User: The target is nucleoside 2-deoxyribosyltransferase: MKVYIASKYIAHKKINNEIYQALKNNGIDAFLPETINNNATDKENMLLVSEKCFSEIEICDIILAVCPFGKSVSCEIGYAIALKKKYFPNKKIIALNIDFKEEAMLYPYIDISVNGISELISVLKSIV

The starting antibody Fv, numbered sequentially along each chain: VH: EVQLVQSGAEVKKPGSSVKVSCKASGGKFRNAYFSWVRQAPGQGLEWMGVIKVLFGTTNYAQKFQGRVTITADESTSTAYMELSSLRSEDTAVYYCARSDNQVLAVSSWGQGTLVTVSS VL: NFMLTQPHSVSESPGKTVTISCTRSSGNIGVTGVQWYQQRPGSAPTTVIYESNKRPSGVPDRFSGSIDSSSNSASLTISGLKTEDEADYYCQSYGVLLKVVVFGGGTKLTVL

Folding the sequences together gives this model.
């Protein structure tokens, strides 16, 4: 099982690290996009970062949306929805601490909502 | 460790086609990229193209566009390169090269396949 | 597209240090980085440096790579030269916009 952590890099830095450690401590492989060290100020650097992130979304089993989130995470979820519809129907989208229900392009596509890291780990173990 | 084993040497006539195979063992074949790189006698390495196995999508060097076809078969963990309309200048060793990232840094090389084009 | 330019040949004595350069004609070489491949006569290439400065498992630490942004170039440095290091060396980079691979012309290293 591999988890892609879709989250704001700066605003969620502390919780992202807690999630990553909790997944690692439970034998769950994870990709944390903020570990891609790139000062994306030009098109080539931006494409390098975004293509790496899209590639990791393609091969993961779980997209974990850490709420609240903005434009970049919304794009990552949109890509995961397309992949689910066309190629990988078993791919799951999990929202952590979901804070919306009015977004037609996002809310209906959340497979599972959890509150807090303990519930997240419990749910991931049950999916097996 | 990933190992790449290529098909044996071939002698071809001008105007014909050649299809070289590259069988991979180890790693997740589905997640890999396979490039084909050739080397004419006494010359450098020349990239021909790549396949992203997950989607079967290809990108070819302009020089080979229209003559090269790269394919992959997940059921046999085998990549293929077919080069058509062969000429004497296509005489080269053909390498398959596995990459595990989108910048196509090669992690494993095949042993090479000599293709000789002569009349 | 871009080109990667390498010297045609370099030579140095056993125990010494050699540096092989690789200059990219356009676009920032530091964005996608550079790979280095060693090819001994009659053999397939092997990877000695990836991501500009990283060594695969089994490659001696006397092989190192670096980037010089001011000259838009990469360098492969081999210290403590051994006769077994005599080979052709190729740099390789990636063009993100056209999704193409470019190799340098290769450098023949002679260990005298």
């Amino acid at each position: 099982m591999k988890v892609y952590i879709a989250s704001k890099y700066i605003a969620h830095k502390k919780i992202n690290n807690e999630i990553y450690q909790a997944l690692k401590n439970n034998g769950i492989d994870a990709f944390l996009p903020e570990t891609i060290n790139n000062n994306a100020t030009d098109k080539e650097n931006m494409l390098l970062v975004s293509e790496k992130c899209f590639s990791e979304i393609e091969i993961c089993d779980i997209i974990l949306a850490v709420c609240p989130f903005g434009k970049s995470v919304s794009c990552e979820i949109g890509y995961a929805i397309a992949l689910k519809k066309k190629y990988f129907p078993n791919k799951k989208i999990i929202a952590l601490n979901i804070d919306f229900k009015e977004e037609a392009m996002l809310y209906p596509y959340i497979d599972i909502s959890v509150n807090g890291i303990s519930e997240l780990i419990s749910v991931l173990k049950s999916i097996v | 460790e990933v190992q790449l084993v290529q098909s044996g040497a071939e002698v071809k006539k001008p105007g014909s086609s050649v299809k070289v195979s590259c069988k991979a063992s180890g790693g997740k074949f589905r997640n890999a990229y396979f490039s084909w790189v050739r080397q004419a006698p006494g010359q450098g390495l020349e990239w021909m193209g790549v396949i992203k196995v997950l989607f079967g999508t290809t990108n070819y060097a302009q020089k080979f566009q229209g003559r090269v076809t790269i394919t992959a078969d997940e059921s046999t963990s085998t990549a293929y390169m077919e080069l058509s309309s062969l000429r004497s200048e296509d005489t080269a060793v053909y390498y398959c090269a596995r990459s595990d990232n989108q910048v196509l840094a090669v992690s494993s090389w095949g042993q090479g396949t000599l293709v000789t084009v002569s009349s | 597209n871009f080109m990667l330019t390498q010297p045609h040949s370099v030579s140095e004595s056993p125990g010494k240090t050699v540096t092989i350069s690789c200059t990219r004609s356009s676009g920032n070489i530091g964005v996608t980085g550079v790979q280095w491949y060693q090819q001994r006569p009659g053999s397939a290439p092997t990877t000695v440096i990836y991501e500009s400065n990283k060594r695969p498992s089994g490659v001696p630490d006397r092989f190192s790579g670096s980037i010089d942004s001011s000259s838009n170039s990469a360098s492969l440095t081999i210290s403590g030269l051994k006769t077994e290091d005599e080979a052709d060396y190729y740099c390789q980079s990636y063009g993100v916009l056209l999704k193409v691979v470019v190799f340098g012309g290769g450098t023949k290293l002679t260990v005298l």

All structures and binding outcomes here are computed, not measured. Is VL Asn28Arg a downgrade from this baseline?

Reply: No, it is predicted to be a lateral move. VL Asn28, in CDR-L1, only grazes target Glu44, and arginine finds no lasting partner. VL Arg24 and Val96 gain contacts with that glutamate, without apparent benefit. The baseline stays.

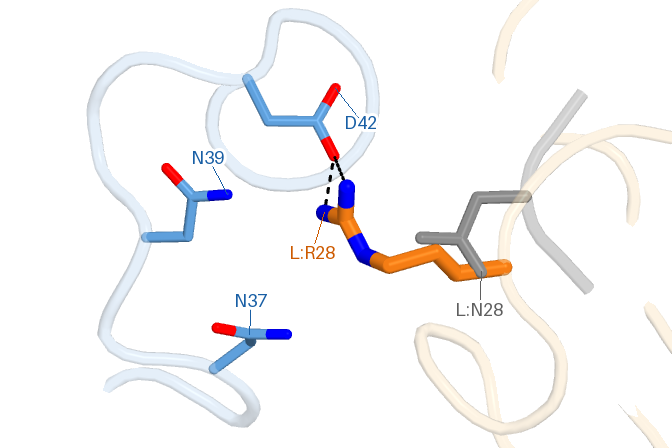
VL Asn28Arg, old side chain gray and new orange, with target Asn37, Asn39 and Asp42 in blue. Each close-up shows one of several predicted models, with close polar atoms joined by dashes; the text follows the consensus of the predictions, so the two can differ.

User: Label VH Leu54Arg as gain, loss or neutral for binding.

Reply: A predicted loss. VH Leu54, in CDR-H2, rests against target Phe88, whereas the variant cannot be placed reliably. A charge may suit that nonpolar contact poorly.

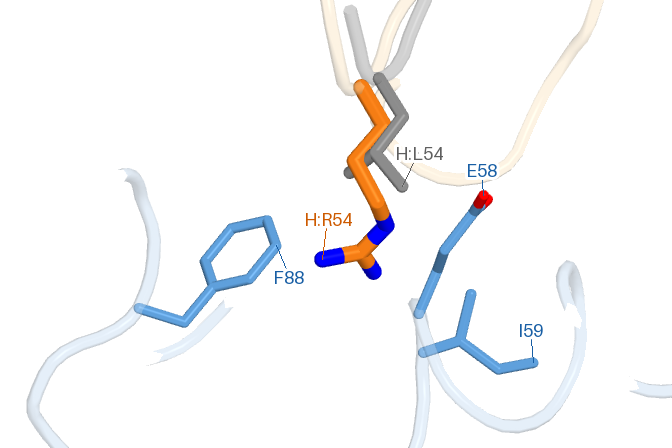
VH Leu54Arg with target Glu58, Ile59 and Phe88.

User: How does VH Arg30Tyr with VH Leu54Trp fare against the baseline?

Reply: Far worse, by prediction. VH Arg30, in CDR-H1, skims target Phe88, which VH Leu54 also contacts. The variant's pose is uncertain. The rings might crowd this patch, but neither edit can be singled out.

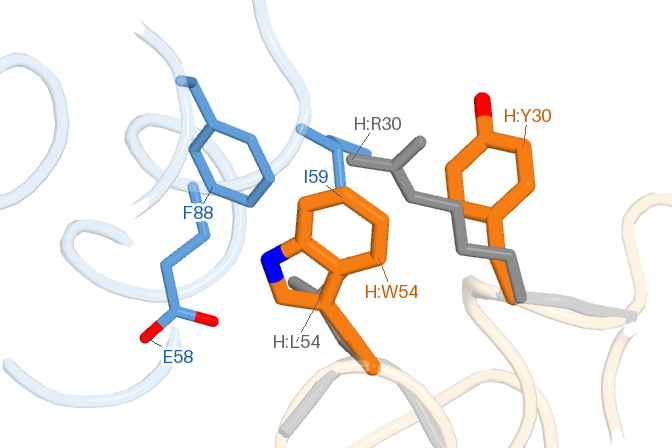
VH Arg30Tyr and Leu54Trp, overlaid on the earlier pose, with target Glu58, Ile59 and Phe88.

User: With VH Gln102Thr swapped in, does the binder hold on any differently?

Reply: Yes, it is predicted to hold better and becomes the baseline. In CDR-H3, glutamine hydrogen-bonds to the backbone of target Leu48 and lies against Glu51 and Lys52. Threonine only brushes target Glu51, Lys52 and Ser55, while VL Val96 gains contact with target Glu44. These contacts do not readily explain the improvement.

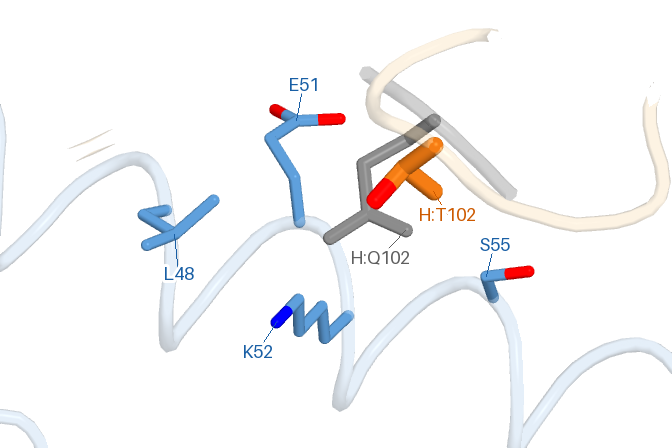
VH Gln102Thr with target Leu48, Glu51, Lys52 and Ser55.

User: Do VL Val31Ile and VL Lys99Leu make the binder stickier?

Reply: No, far less sticky in the predictions. VL Val31 nestles against target Glu44, Asn45 and Leu48, and VL Lys99, in CDR-L3, just reaches target Glu51. The variant has no dependable pose, so added bulk, lost charge or both could be responsible.

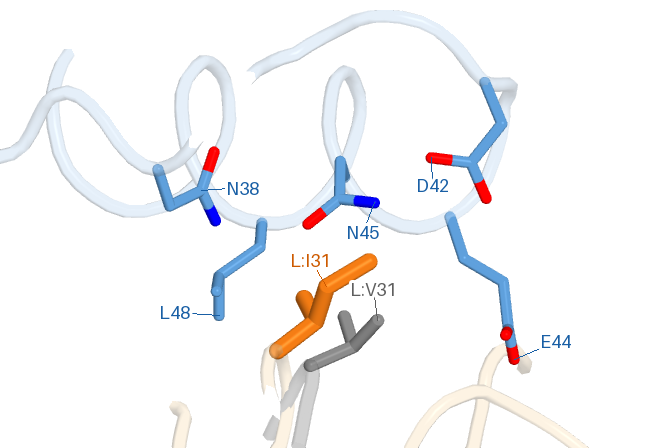
VL Val31Ile, overlaid on the earlier pose, with target Asn38, Asp42, Glu44, Asn45 and Leu48.

User: Should VH Asn31Phe count as a downgrade?

Reply: No, it is a large predicted upgrade and the new baseline. In CDR-H1, asparagine contacts target Ile59, while phenylalanine spans that helix residue and Phe88 in a target loop, probably covering more nonpolar surface. VH Thr102 also settles against target Glu51, and VH Phe55 leaves target Phe88.

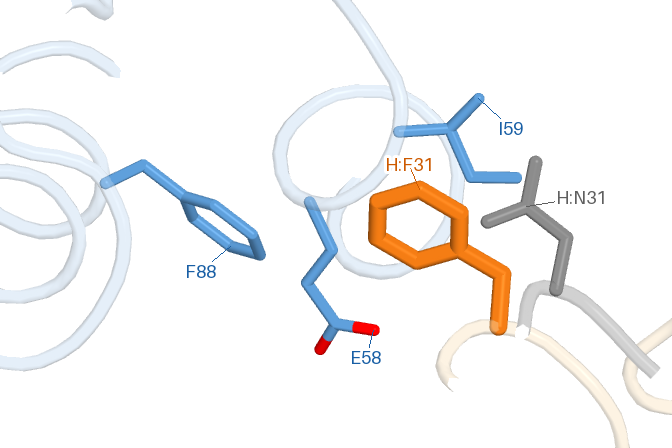
VH Asn31Phe with target Glu58, Ile59 and Phe88.

User: Is VL Leu97Ile a gain, a loss or neutral?

Reply: Neutral, as modelled, so leucine stays. In CDR-L3, leucine lies along target Lys43 and Glu44. Isoleucine keeps only Glu44, which apparently suffices for this similarly sized nonpolar residue.

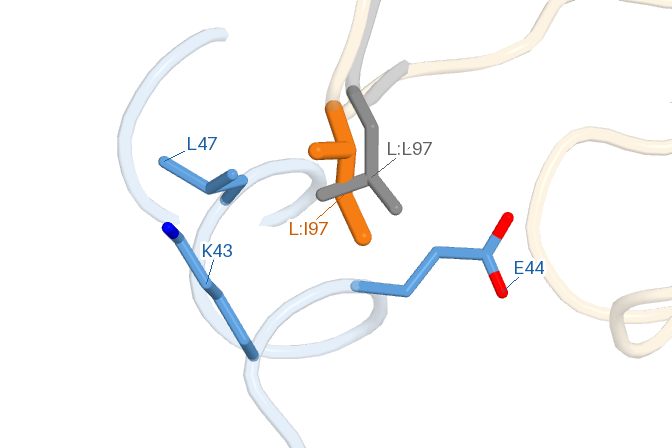
VL Leu97Ile with target Lys43, Glu44 and Leu47.

User: How does VH Lys52Asn fare?

Reply: It is predicted to fare far worse. VH Lys52, in CDR-H2, forms a salt bridge with target Glu58. Short, uncharged asparagine makes no consistent contact, and VH Phe55 loses target Leu83. The charge pair probably anchors this loop.

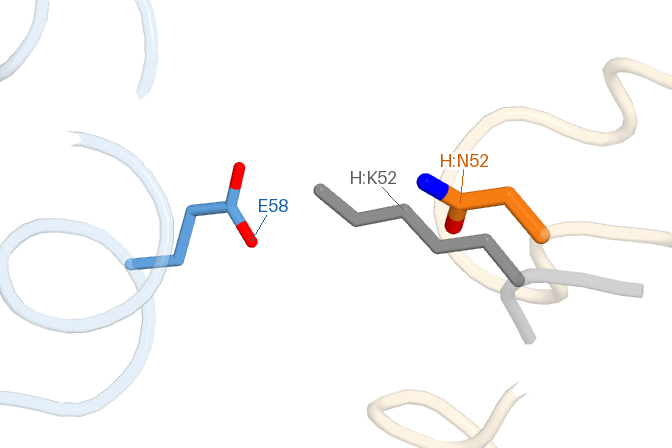
VH Lys52Asn with target Glu58.

User: Does swapping in VL Gly27His and VL Asn28Lys change the hold?

Reply: Not really. The predicted hold is similar, and neither edit is kept. Histidine sits against target Glu44, which glycine only grazes, while lysine stays as marginal there as asparagine. This stretch of CDR-L1 seems peripheral.

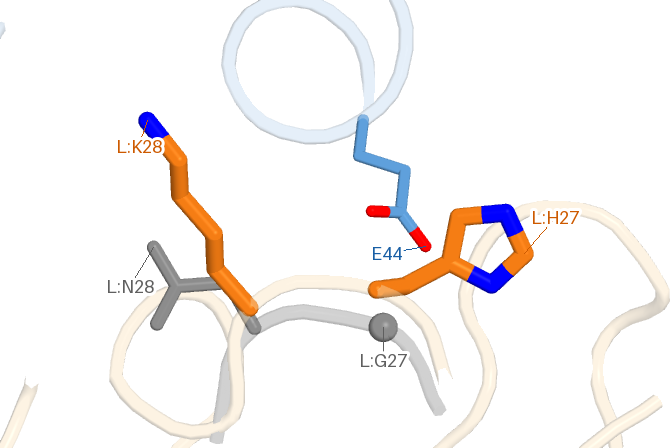
VL Gly27His and Asn28Lys with target Glu44.

User: Is the binder stickier with VH Phe31Ile and VL Leu97Gly?

Reply: No, it is expected to be far less sticky. Isoleucine still reaches target Ile59 and Phe88, but glycine, lacking a side chain, gives up target Lys43 and Glu44. VH Phe55 loses target Glu58, while VH Arg30 gains a hydrogen bond to the backbone of target Tyr87. This variant alone cannot apportion the loss.

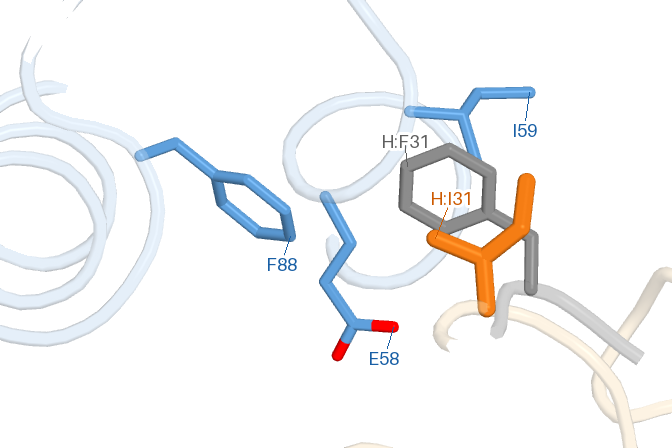
VH Phe31Ile with target Glu58, Ile59 and Phe88.

User: Is VL Lys99Asn a downgrade?

Reply: Yes, a large predicted downgrade. In this baseline, VL Lys99 forms a salt bridge with target Glu51, whereas asparagine has no stable partner. A long, positive side chain appears important opposite this acidic helix residue.

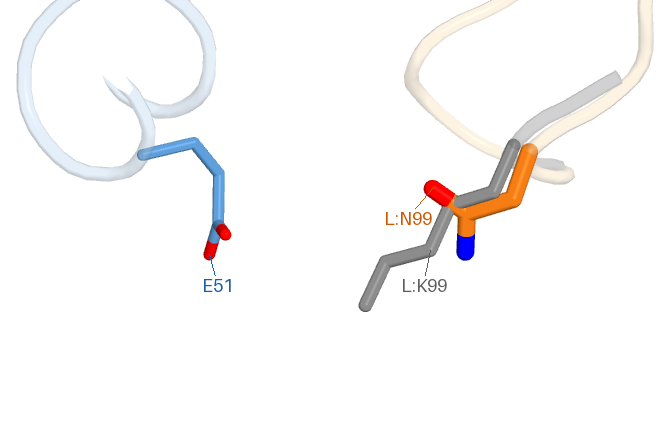
VL Lys99Asn with target Glu51.

User: Label VH Phe31Ile alone as gain, loss or neutral.

Reply: A predicted loss. Isoleucine keeps target Ile59 but here misses Phe88, suggesting it covers the patch less well than a ring. VH Arg30 again bonds to the backbone of target Tyr87. The steeper drop with VL Leu97Gly included suggests that glycine carries its own cost.

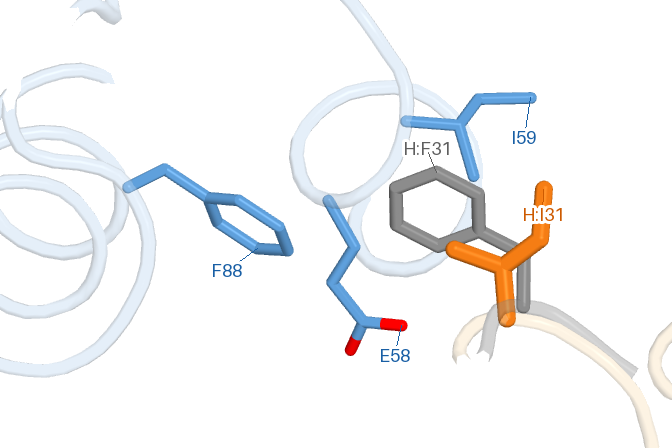
VH Phe31Ile with target Glu58, Ile59 and Phe88.

User: How does VH Thr102Val with VL Val96Ile fare?

Reply: Better, by prediction, and both edits join the baseline. VH Val102 replaces a hydroxyl with a methyl, keeping target Glu51 and adding Lys52. VL Ile96 keeps target Glu44 and Leu47 and adds Leu48. Closer nonpolar packing along the helix may explain the gain, though neither edit is isolated.

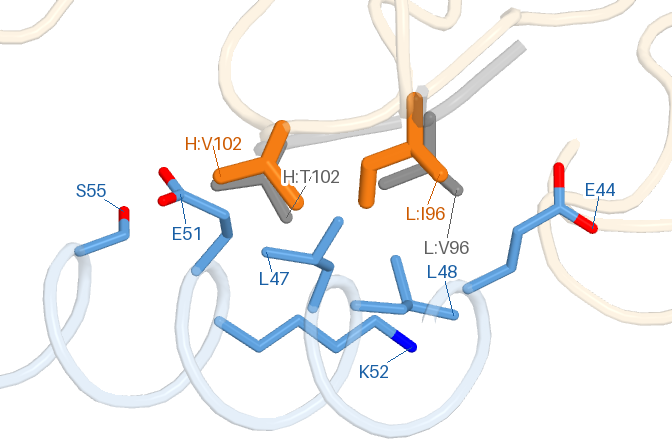
VH Thr102Val and VL Val96Ile with target Glu44, Leu47, Leu48, Glu51, Lys52 and Ser55.

User: With VL Ile96Met and VL Leu97Tyr, does the binder hold on differently?

Reply: Yes, its predicted hold weakens. Both positions retain their partners, with methionine adding target Glu51 and tyrosine adding target Leu47, but VH Leu54 loses target Tyr87. The bulkier pair might shift the binder, though the contacts leave the cause unclear.

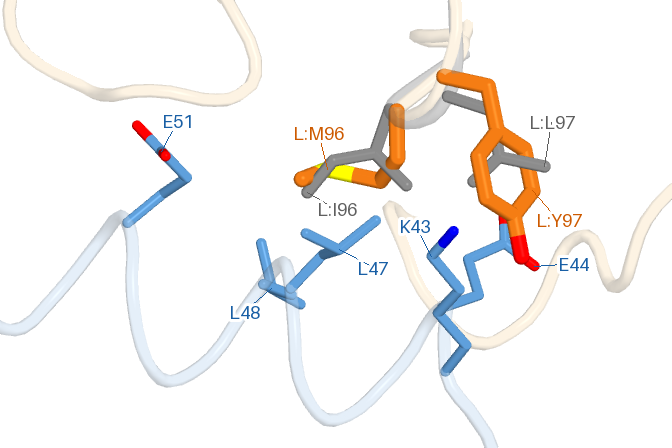
VL Ile96Met and Leu97Tyr with target Lys43, Glu44, Leu47, Leu48 and Glu51.

User: Does VH Arg30Leu make the binder stickier?

Reply: No, about equally sticky as modelled, so arginine stays. Both side chains lean on target Phe88, suggesting that this contact does not need a charge.

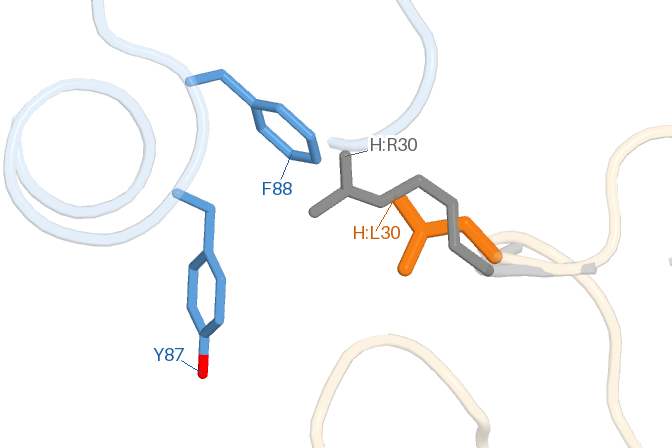
VH Arg30Leu with target Tyr87 and Phe88.

User: Is VH Lys52His with VL Ile96Met a downgrade?

Reply: Yes, a large one in the predictions. Histidine, shorter and mostly uncharged, trades the salt bridge to target Glu58 for a glancing contact. Methionine again adds target Glu51, and VL Leu97 loses target Glu44. The broken bridge is a plausible cause, given VH Lys52Asn, but methionine may contribute.

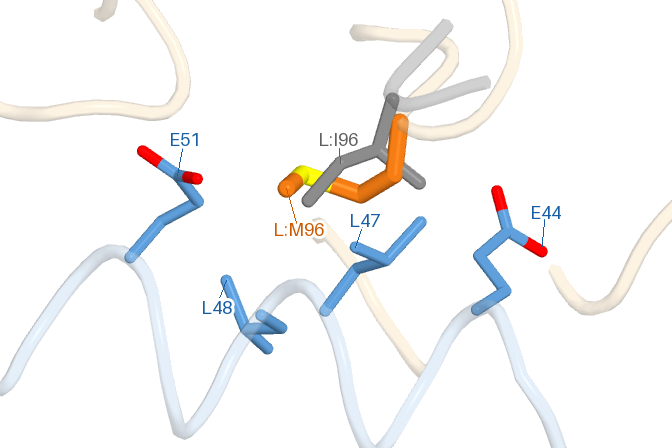
VL Ile96Met with target Glu44, Leu47, Leu48 and Glu51.

User: Is VH Phe31Arg a gain, a loss or neutral?

Reply: A predicted loss. Arginine keeps target Ile59 and hydrogen-bonds to its backbone but misses target Phe88, and VH Leu54 loses target Tyr87. The polar bond apparently cannot replace the ring's coverage.

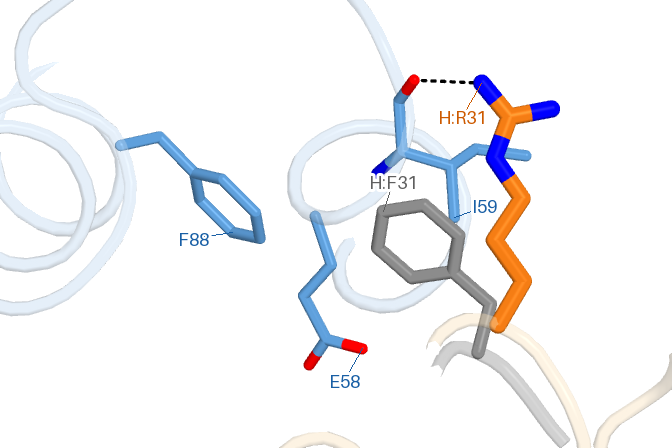
VH Phe31Arg with target Glu58, Ile59 and Phe88.

User: Which design is best overall, and what does this target want?

Reply: The best carries VH Asn31Phe, VH Gln102Val and VL Val96Ile. It has a confidently modelled interface and is predicted to bind far better than the start.

Its sequence: VH: EVQLVQSGAEVKKPGSSVKVSCKASGGKFRFAYFSWVRQAPGQGLEWMGVIKVLFGTTNYAQKFQGRVTITADESTSTAYMELSSLRSEDTAVYYCARSDNVVLAVSSWGQGTLVTVSS VL: NFMLTQPHSVSESPGKTVTISCTRSSGNIGVTGVQWYQQRPGSAPTTVIYESNKRPSGVPDRFSGSIDSSSNSASLTISGLKTEDEADYYCQSYGILLKVVVFGGGTKLTVL

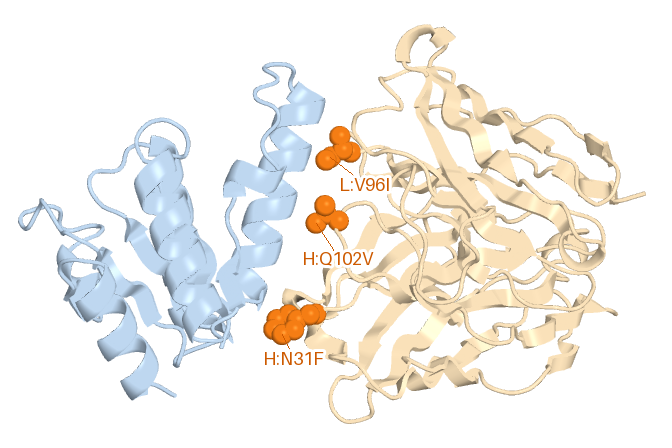
The final complex, target pale blue and binder pale orange, with side chains that differ from the start as orange spheres.

The predictions favor two salt bridges amid nonpolar packing: VH Lys52 with target Glu58, and VL Lys99 with target Glu51. Asparagine in place of either lysine brings a large predicted loss.

At VH 31, they favor phenylalanine across target Ile59 and Phe88, ahead of asparagine, isoleucine or arginine. Nearby, VH Leu54 and Phe55 together cover target Glu58, Leu83, Tyr87 and Phe88. Along the target helix from Lys43 to Lys52, they favor modest aliphatic side chains: VH Val102 together with VL Ile96, alongside VL Val31 and leucine or isoleucine at VL 97.

They disfavor arginine at VH 54, the tyrosine and tryptophan pair at VH 30 and 54, the methionine and tyrosine pair at VL 96 and 97, and probably glycine at VL 97. The edits at VL 27 and 28, like leucine at VH 30, make little predicted difference.